# Interface mutations in a nanobody against a Desulfobulbaceae protein

The target, a low-complexity protein from Desulfobulbaceae bacterium A2, or possibly one domain of it: MSGGELKNTVRWLARDCPGCNMELADLRGADLVAADLKGANLRGANLREANLRRAKLQGTNLESAVLEHANLPGADLKGANLRGANLRGANLIRADLTGADLHGADLSGALLEGATGIK

The starting nanobody: EVQLVESGGGLVRAGGSLRLSCAASLRSSNLPIFAMGWFRQDPGKEREFVAAITLSRGSTSYPDSVKGRFTISKDNARNAVYLQMNNLKPEDTAVYYCAVATSYRFDEDLFRYWGQGTQVTVSS

Here is the predicted structure of the unmutated complex.
Amino acid sequence: MSGGELKNTVRWLARDCPGCNMELADLRGADLVAADLKGANLRGANLREANLRRAKLQGTNLESAVLEHANLPGADLKGANLRGANLRGANLIRADLTGADLHGADLSGALLEGATGIK
Amino acid sequence: EVQLVESGGGLVRAGGSLRLSCAASLRSSNLPIFAMGWFRQDPGKEREFVAAITLSRGSTSYPDSVKGRFTISKDNARNAVYLQMNNLKPEDTAVYYCAVATSYRFDEDLFRYWGQGTQVTVSS
């Protein structure tokens, strides 16, 4: 039995957790504005509709993560691993994807105005 | 492998203060600790979250039941956390457990390593 306290603790930790292992974490709708997740492992994590505005995601492993409709304007994704990630409908306005690995990523419907590093 | 050593519990009158300490001893530098926290448990009930602190920036989290009365702090050099408990109430009587977070997965607990607990008793 997991109370709301445990879910709130996971979301709280994700705001300040560089290098941490949050593989498969349930972060749906989480408030992660300006979160520090540099180098974290978020492989397969569910970030559907999460707010990642200006999040620090440099070098983050987001392989197969669900970012559908996530809000990522101004997010720093330099060198992030986004292989197979679901970014359908994500807001990536002004996001920095320089050096990110987007092989197999689904960007259908994503907002990309001002984003860098997309090929 | 993490070993946790708690101290500072005891008997105190309502309105009093106690300071709990917890030091984590790591056998391997390959098991990073991302956060440390305190939980408490009454007999026959589920453990209740009390406080947590991130080891990066020192961001803190508290439930409403202790906010403003309890303060968690850290000493990264010692892998230690402290819980200052002020204005104690009989409802705060419990065994207090220190815990560390090393990872989170959907099917795993966030805090995987726990101390043996220290008793706090607040008399009216």

The site combines a helical stretch of the target, bearing T9, V10, W12 and L13, with a loop running from D16 to E23. Residues are numbered sequentially along each chain, not by an antibody scheme. All structures and binding changes described here are computed predictions, not observations. Each candidate is built on, and compared with, the best design so far, called the baseline.

## The target loop and the helix beside it

The first candidate is R57D+Y104K. Binder R57 forms a salt bridge with target D16 and hydrogen-bonds to the R15 backbone, while binder Y104 rests against target V10 and A25 and pairs backbones with N21. The combination is predicted to be harmful. No reliable pose emerges, but an aspartate beside D16 would plausibly turn attraction into repulsion.

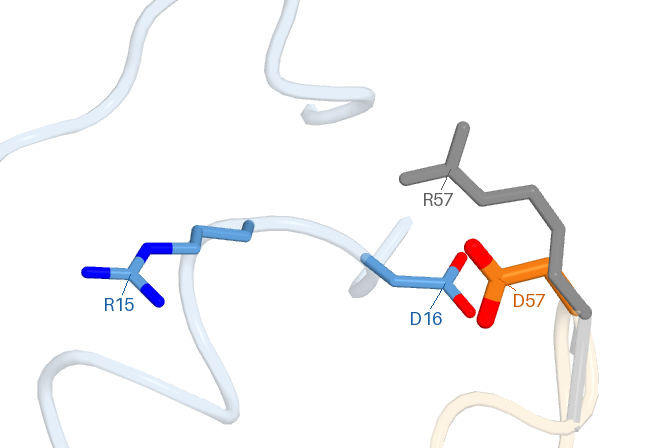
R57D is overlaid on the earlier pose near target R15 and D16, with the old side chain gray, the new one orange and target residues blue. These views use one predicted model apiece and draw its polar contacts as dashes; the text goes by what most predictions agree on, which may be fewer bonds.

In F34K+F111M, one binder phenylalanine covers target C17, G19 and C20, and the other meets T9. This candidate is expected to be a weaker binder. Its contacts are uncertain, though lysine may be a poor match for an uncharged patch.

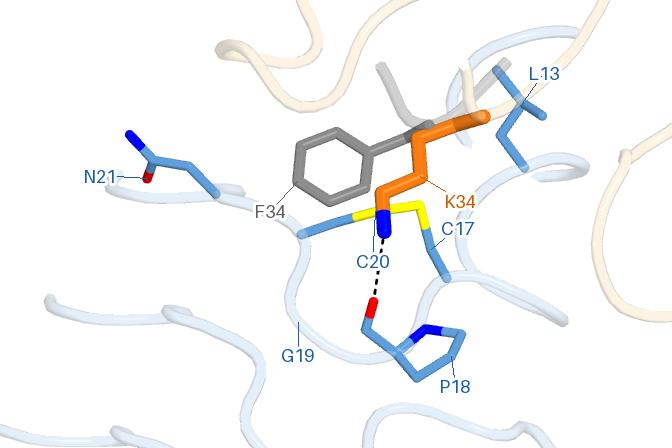
F34K is shown with target L13 and residues C17 to N21.

R57I+S61V alters both the arginine paired with target D16 and a serine lying against target W12. These mutations are predicted to be harmful, and the new arrangement is unresolved. Isoleucine cannot supply the arginine's salt bridge, which is a likely cost.

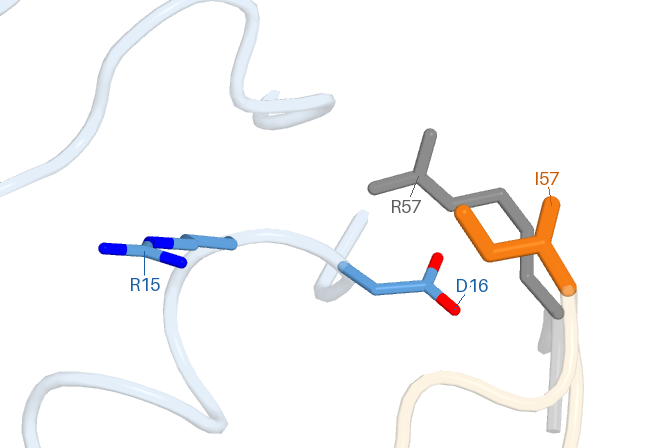
R57I appears beside target R15 and D16.

## CDR2 around target W12

I53V+G58A changes two CDR2 residues that only graze target W12 and D16, respectively. A weaker binder is expected. The candidate has no dependable pose, and such marginal contacts do not explain the loss.

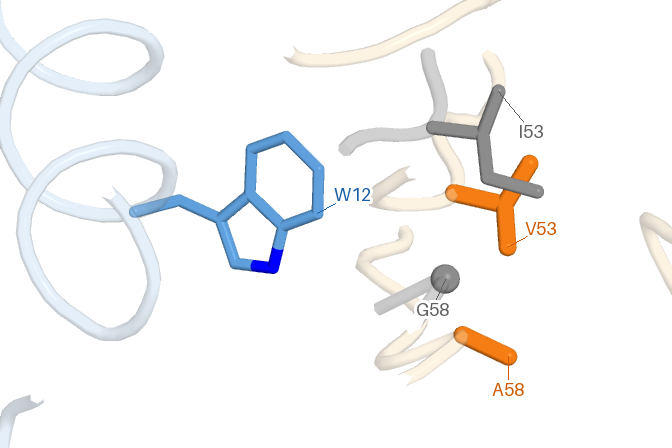
I53V+G58A is shown with target W12.

Both residues replaced in A52V+S61T sit directly against target W12. The pair is predicted to be harmless but brings no gain, so the starting design remains the baseline. Slightly larger side chains seem tolerated here, although their placement is uncertain.

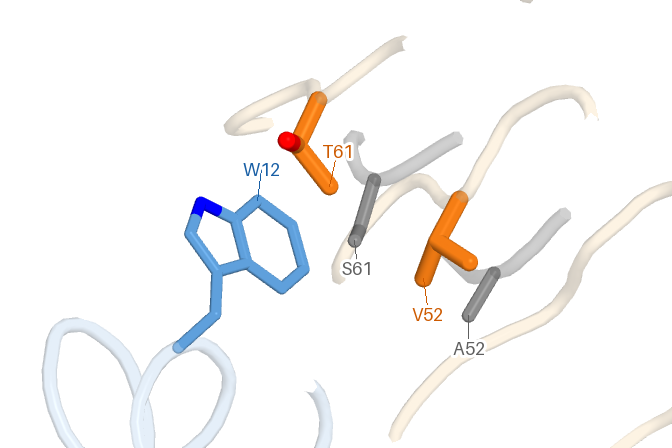
A52V+S61T is drawn next to target W12.

## CDR3 and CDR2 along the helix

Y104L+F111A removes two aromatic rings from CDR3, the first touching target V10 and A25 and the second T9. The change is predicted to be harmful. Reduced nonpolar coverage of the helix is one possible cause, but there is no trustworthy pose to check it against.

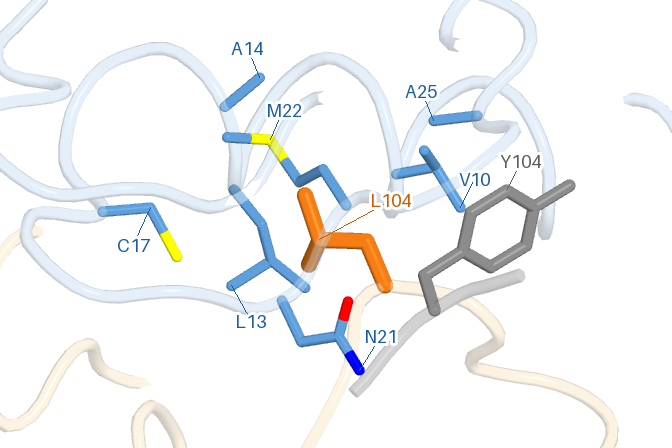
Y104L is shown among target residues including V10, N21 and A25.

S61L+R105Y replaces the serine against target W12 and an arginine that forms a salt bridge with target E23. This candidate is expected to be a stronger binder and becomes the baseline. Binder L61 still lies against W12, whereas Y105 finds no steady partner. Leucine probably offers the indole ring a better hydrophobic surface than serine does, although neither mutation is tested alone.

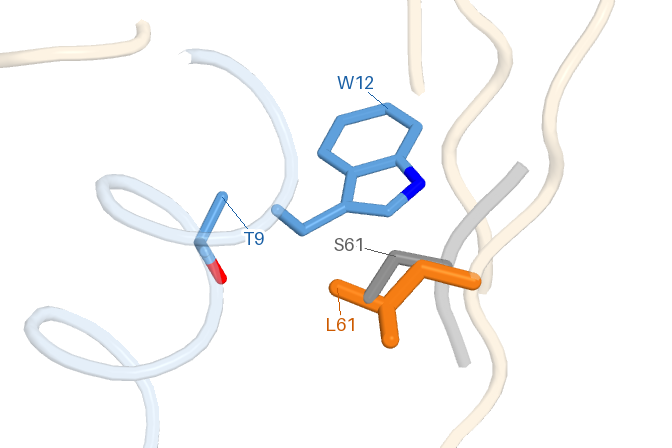
S61L appears with target T9 and W12.

## CDR2 around target D16

I53F+R57Y puts aromatic rings in place of the isoleucine that skims target W12 and the arginine bonded to R15 and D16. It is predicted to be very harmful. With the pose unsettled, the cause can only be inferred: the salt bridge is no longer possible, and extra bulk at position 53 may distort CDR2.

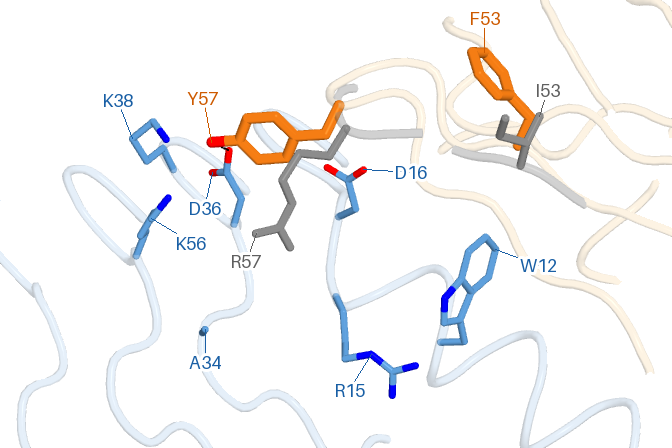
I53F+R57Y is shown with target residues including W12, R15, D16 and D36.

R57Y+L61I makes the same substitution opposite target D16 and exchanges the leucine on target W12 for its isomer. The result is expected to be a weaker binder, with no well-defined pose. Losing the arginine is again a plausible cause, and the milder penalty suggests that I53F adds to the damage in the previous candidate.

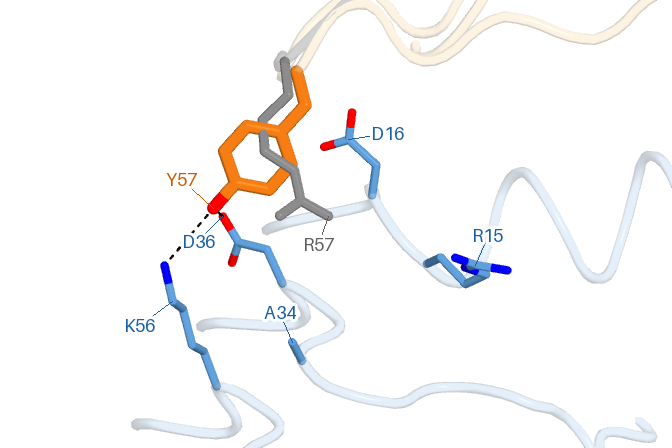
R57Y is drawn with target R15, D16, A34, D36 and K56.

In I53W+S56H, the original isoleucine hardly reaches target W12, while the serine hydrogen-bonds to target D16 and touches P18. A much weaker binder is expected, and the baseline stays at S61L+R105Y. New contacts cannot be assigned, but both candidates with an aromatic residue at position 53 fare very poorly, which hints at limited room there.

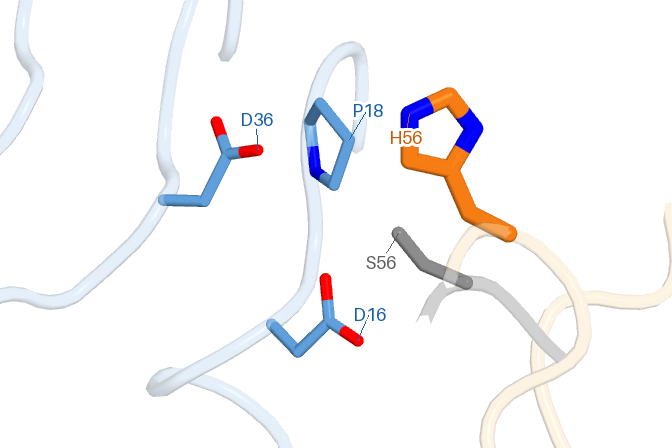
S56H appears near target D16, P18 and D36.

## CDR3 and CDR1 between helix and loop

S103M+L110H affects a serine that touches target C20 and pairs backbones with N21, and a leucine nestled against target T9, V10 and L13. Together the mutations are predicted to be harmful. The geometry is uncertain, though polar histidine may suit this largely hydrophobic helix face badly.

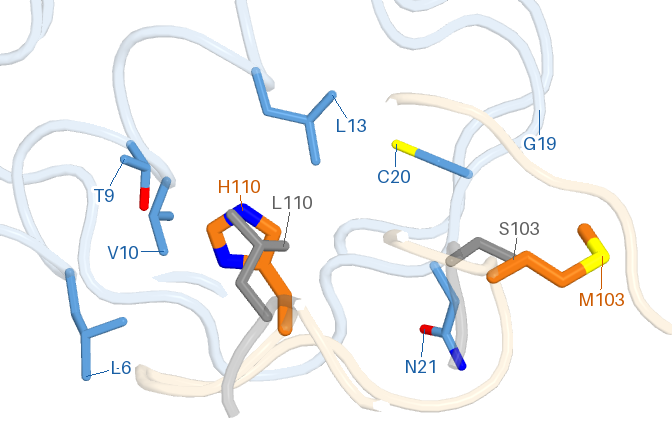
S103M+L110H is shown with target residues including V10, L13, C20 and N21.

Y104S+L110P changes the same leucine along with binder Y104, which in the current baseline only brushes target N21. This pair is predicted to be helpful and is carried forward. Binder S104 makes a backbone-to-backbone hydrogen bond with N21, and P110 retains contact with target V10 and L13. Nearby, binder D109 gains target L6 while binder F106 loses V10. A small residue and a rigid, nonpolar one may together settle CDR3 into a better-fitting shape.

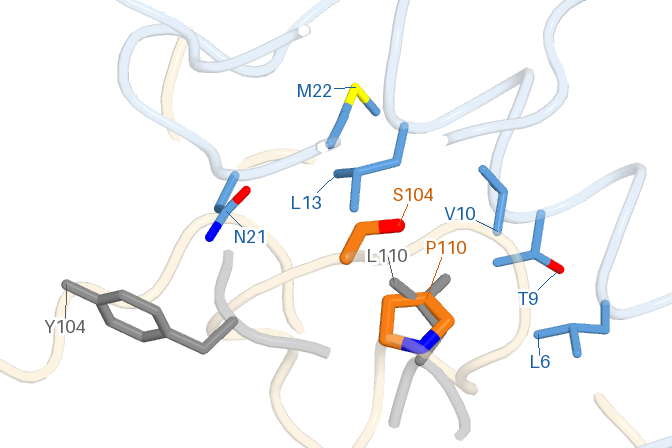
Y104S+L110P is drawn with target residues including L6, V10, L13 and N21.

F34I+E108G replaces the CDR1 ring over target C17, G19 and C20 and a glutamate at the fringe of target L6 and V10. The candidate is expected to be a much stronger binder, and it becomes the baseline. Binder I34 lies against both cysteines, while G108 remains peripheral. Binder L61 now also reaches target T9, and binder S103 meets C20 and takes over the N21 backbone bond from S104. Binder S56 loses its contacts with target D16 and P18. These scattered shifts suggest that the nanobody reseats itself, perhaps through a more compact residue at 34, a more flexible one at 108, or both.

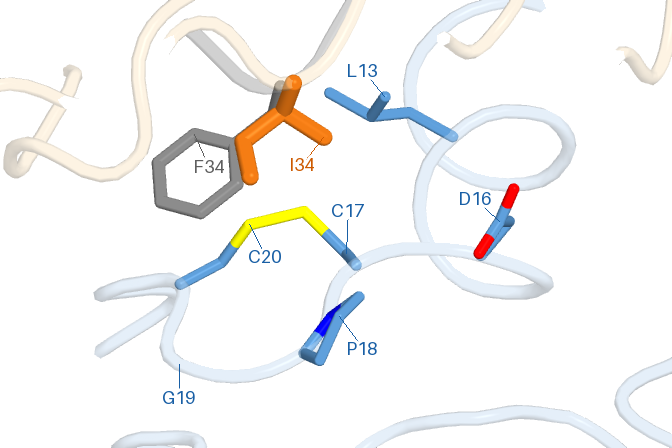
F34I is shown with target L13 and residues D16 to C20.

## The surface from target T9 to D16

L61K+G108L alters the leucine spanning target T9 and W12 and the glycine lightly touching L6 and V10. The combination is predicted to be very harmful and is not kept. Binder K61 retains W12 but not T9, and L108 gains no firm contact. Target W12 also loses its packing with binder A35 and its hydrogen bond to the backbone of binder T60. A charge beside the indole may disrupt this cluster, though losing glycine's flexibility could contribute.

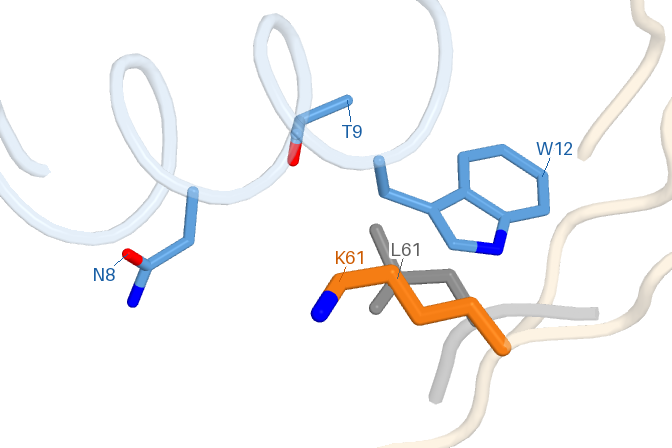
L61K appears with target N8, T9 and W12.

T54Y+R57K changes two partners of target D16. Binder T54 hydrogen-bonds to it and touches W12, while binder R57 now bonds to D16 and the backbones of target R15 and A34, resting against D36 near the like-charged K56. A far weaker binder is expected. Binder Y54 hydrogen-bonds to the backbones of target W12, L13 and D16, K57 forms a salt bridge with D16, and binder F49 gains contact with target E5. However, the arginine's bonds to the target backbone vanish, as does the bond from binder T60 to W12. Positive charge alone may not replace arginine's branched hydrogen bonding, and tyrosine may nudge CDR2 out of place.

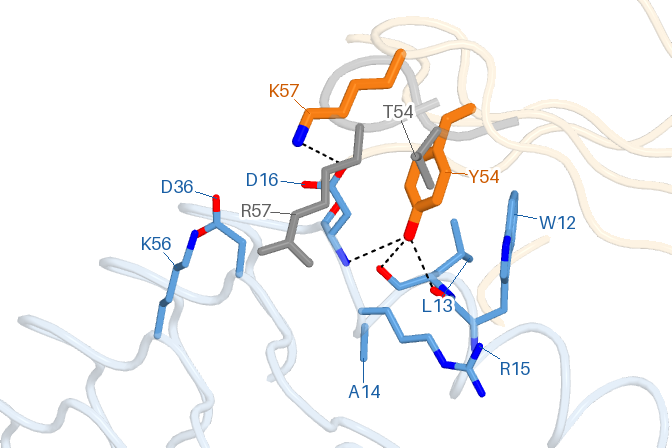
T54Y+R57K is shown with target residues including W12, L13, R15 and D16.

## The assembled interface

The best design carries F34I+S61L+Y104S+R105Y+E108G+L110P. Its interface is confidently modelled, and it is expected to be a much stronger binder than the starting nanobody.

Its sequence: EVQLVESGGGLVRAGGSLRLSCAASLRSSNLPIIAMGWFRQDPGKEREFVAAITLSRGSTLYPDSVKGRFTISKDNARNAVYLQMNNLKPEDTAVYYCAVATSSYFDGDPFRYWGQGTQVTVSS

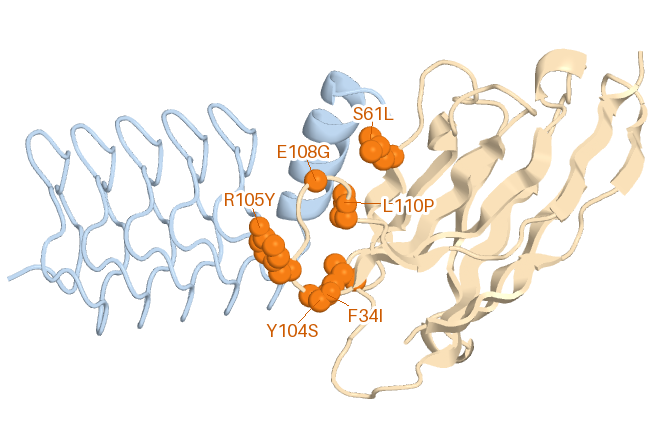
The whole final complex shows the target in pale blue, the binder in pale orange and the side chains that differ from the start as orange spheres.

The predictions favor a binder that surrounds target W12 with uncharged side chains: small ones at binder positions 35, 52 and 54, and leucine at 61, supported by a backbone hydrogen bond from T60. Opposite target R15 and D16 they favor arginine at 57, since every candidate that replaces it fares worse. Compact nonpolar residues suit the other patches, with binder I34 on the target cysteines and P110 on L13. In CDR3, the preferred combination has serines at 103 and 104 near target N21, glycine at 108, and aromatic residues at 105, 106 and 111 covering target N21 to E23 and T9.

The predictions disfavor lysine at binder positions 34 and 61, aromatic bulk at 53 and 54, and histidine at 110. Because every mutation is made alongside another, these preferences for individual positions remain inferences.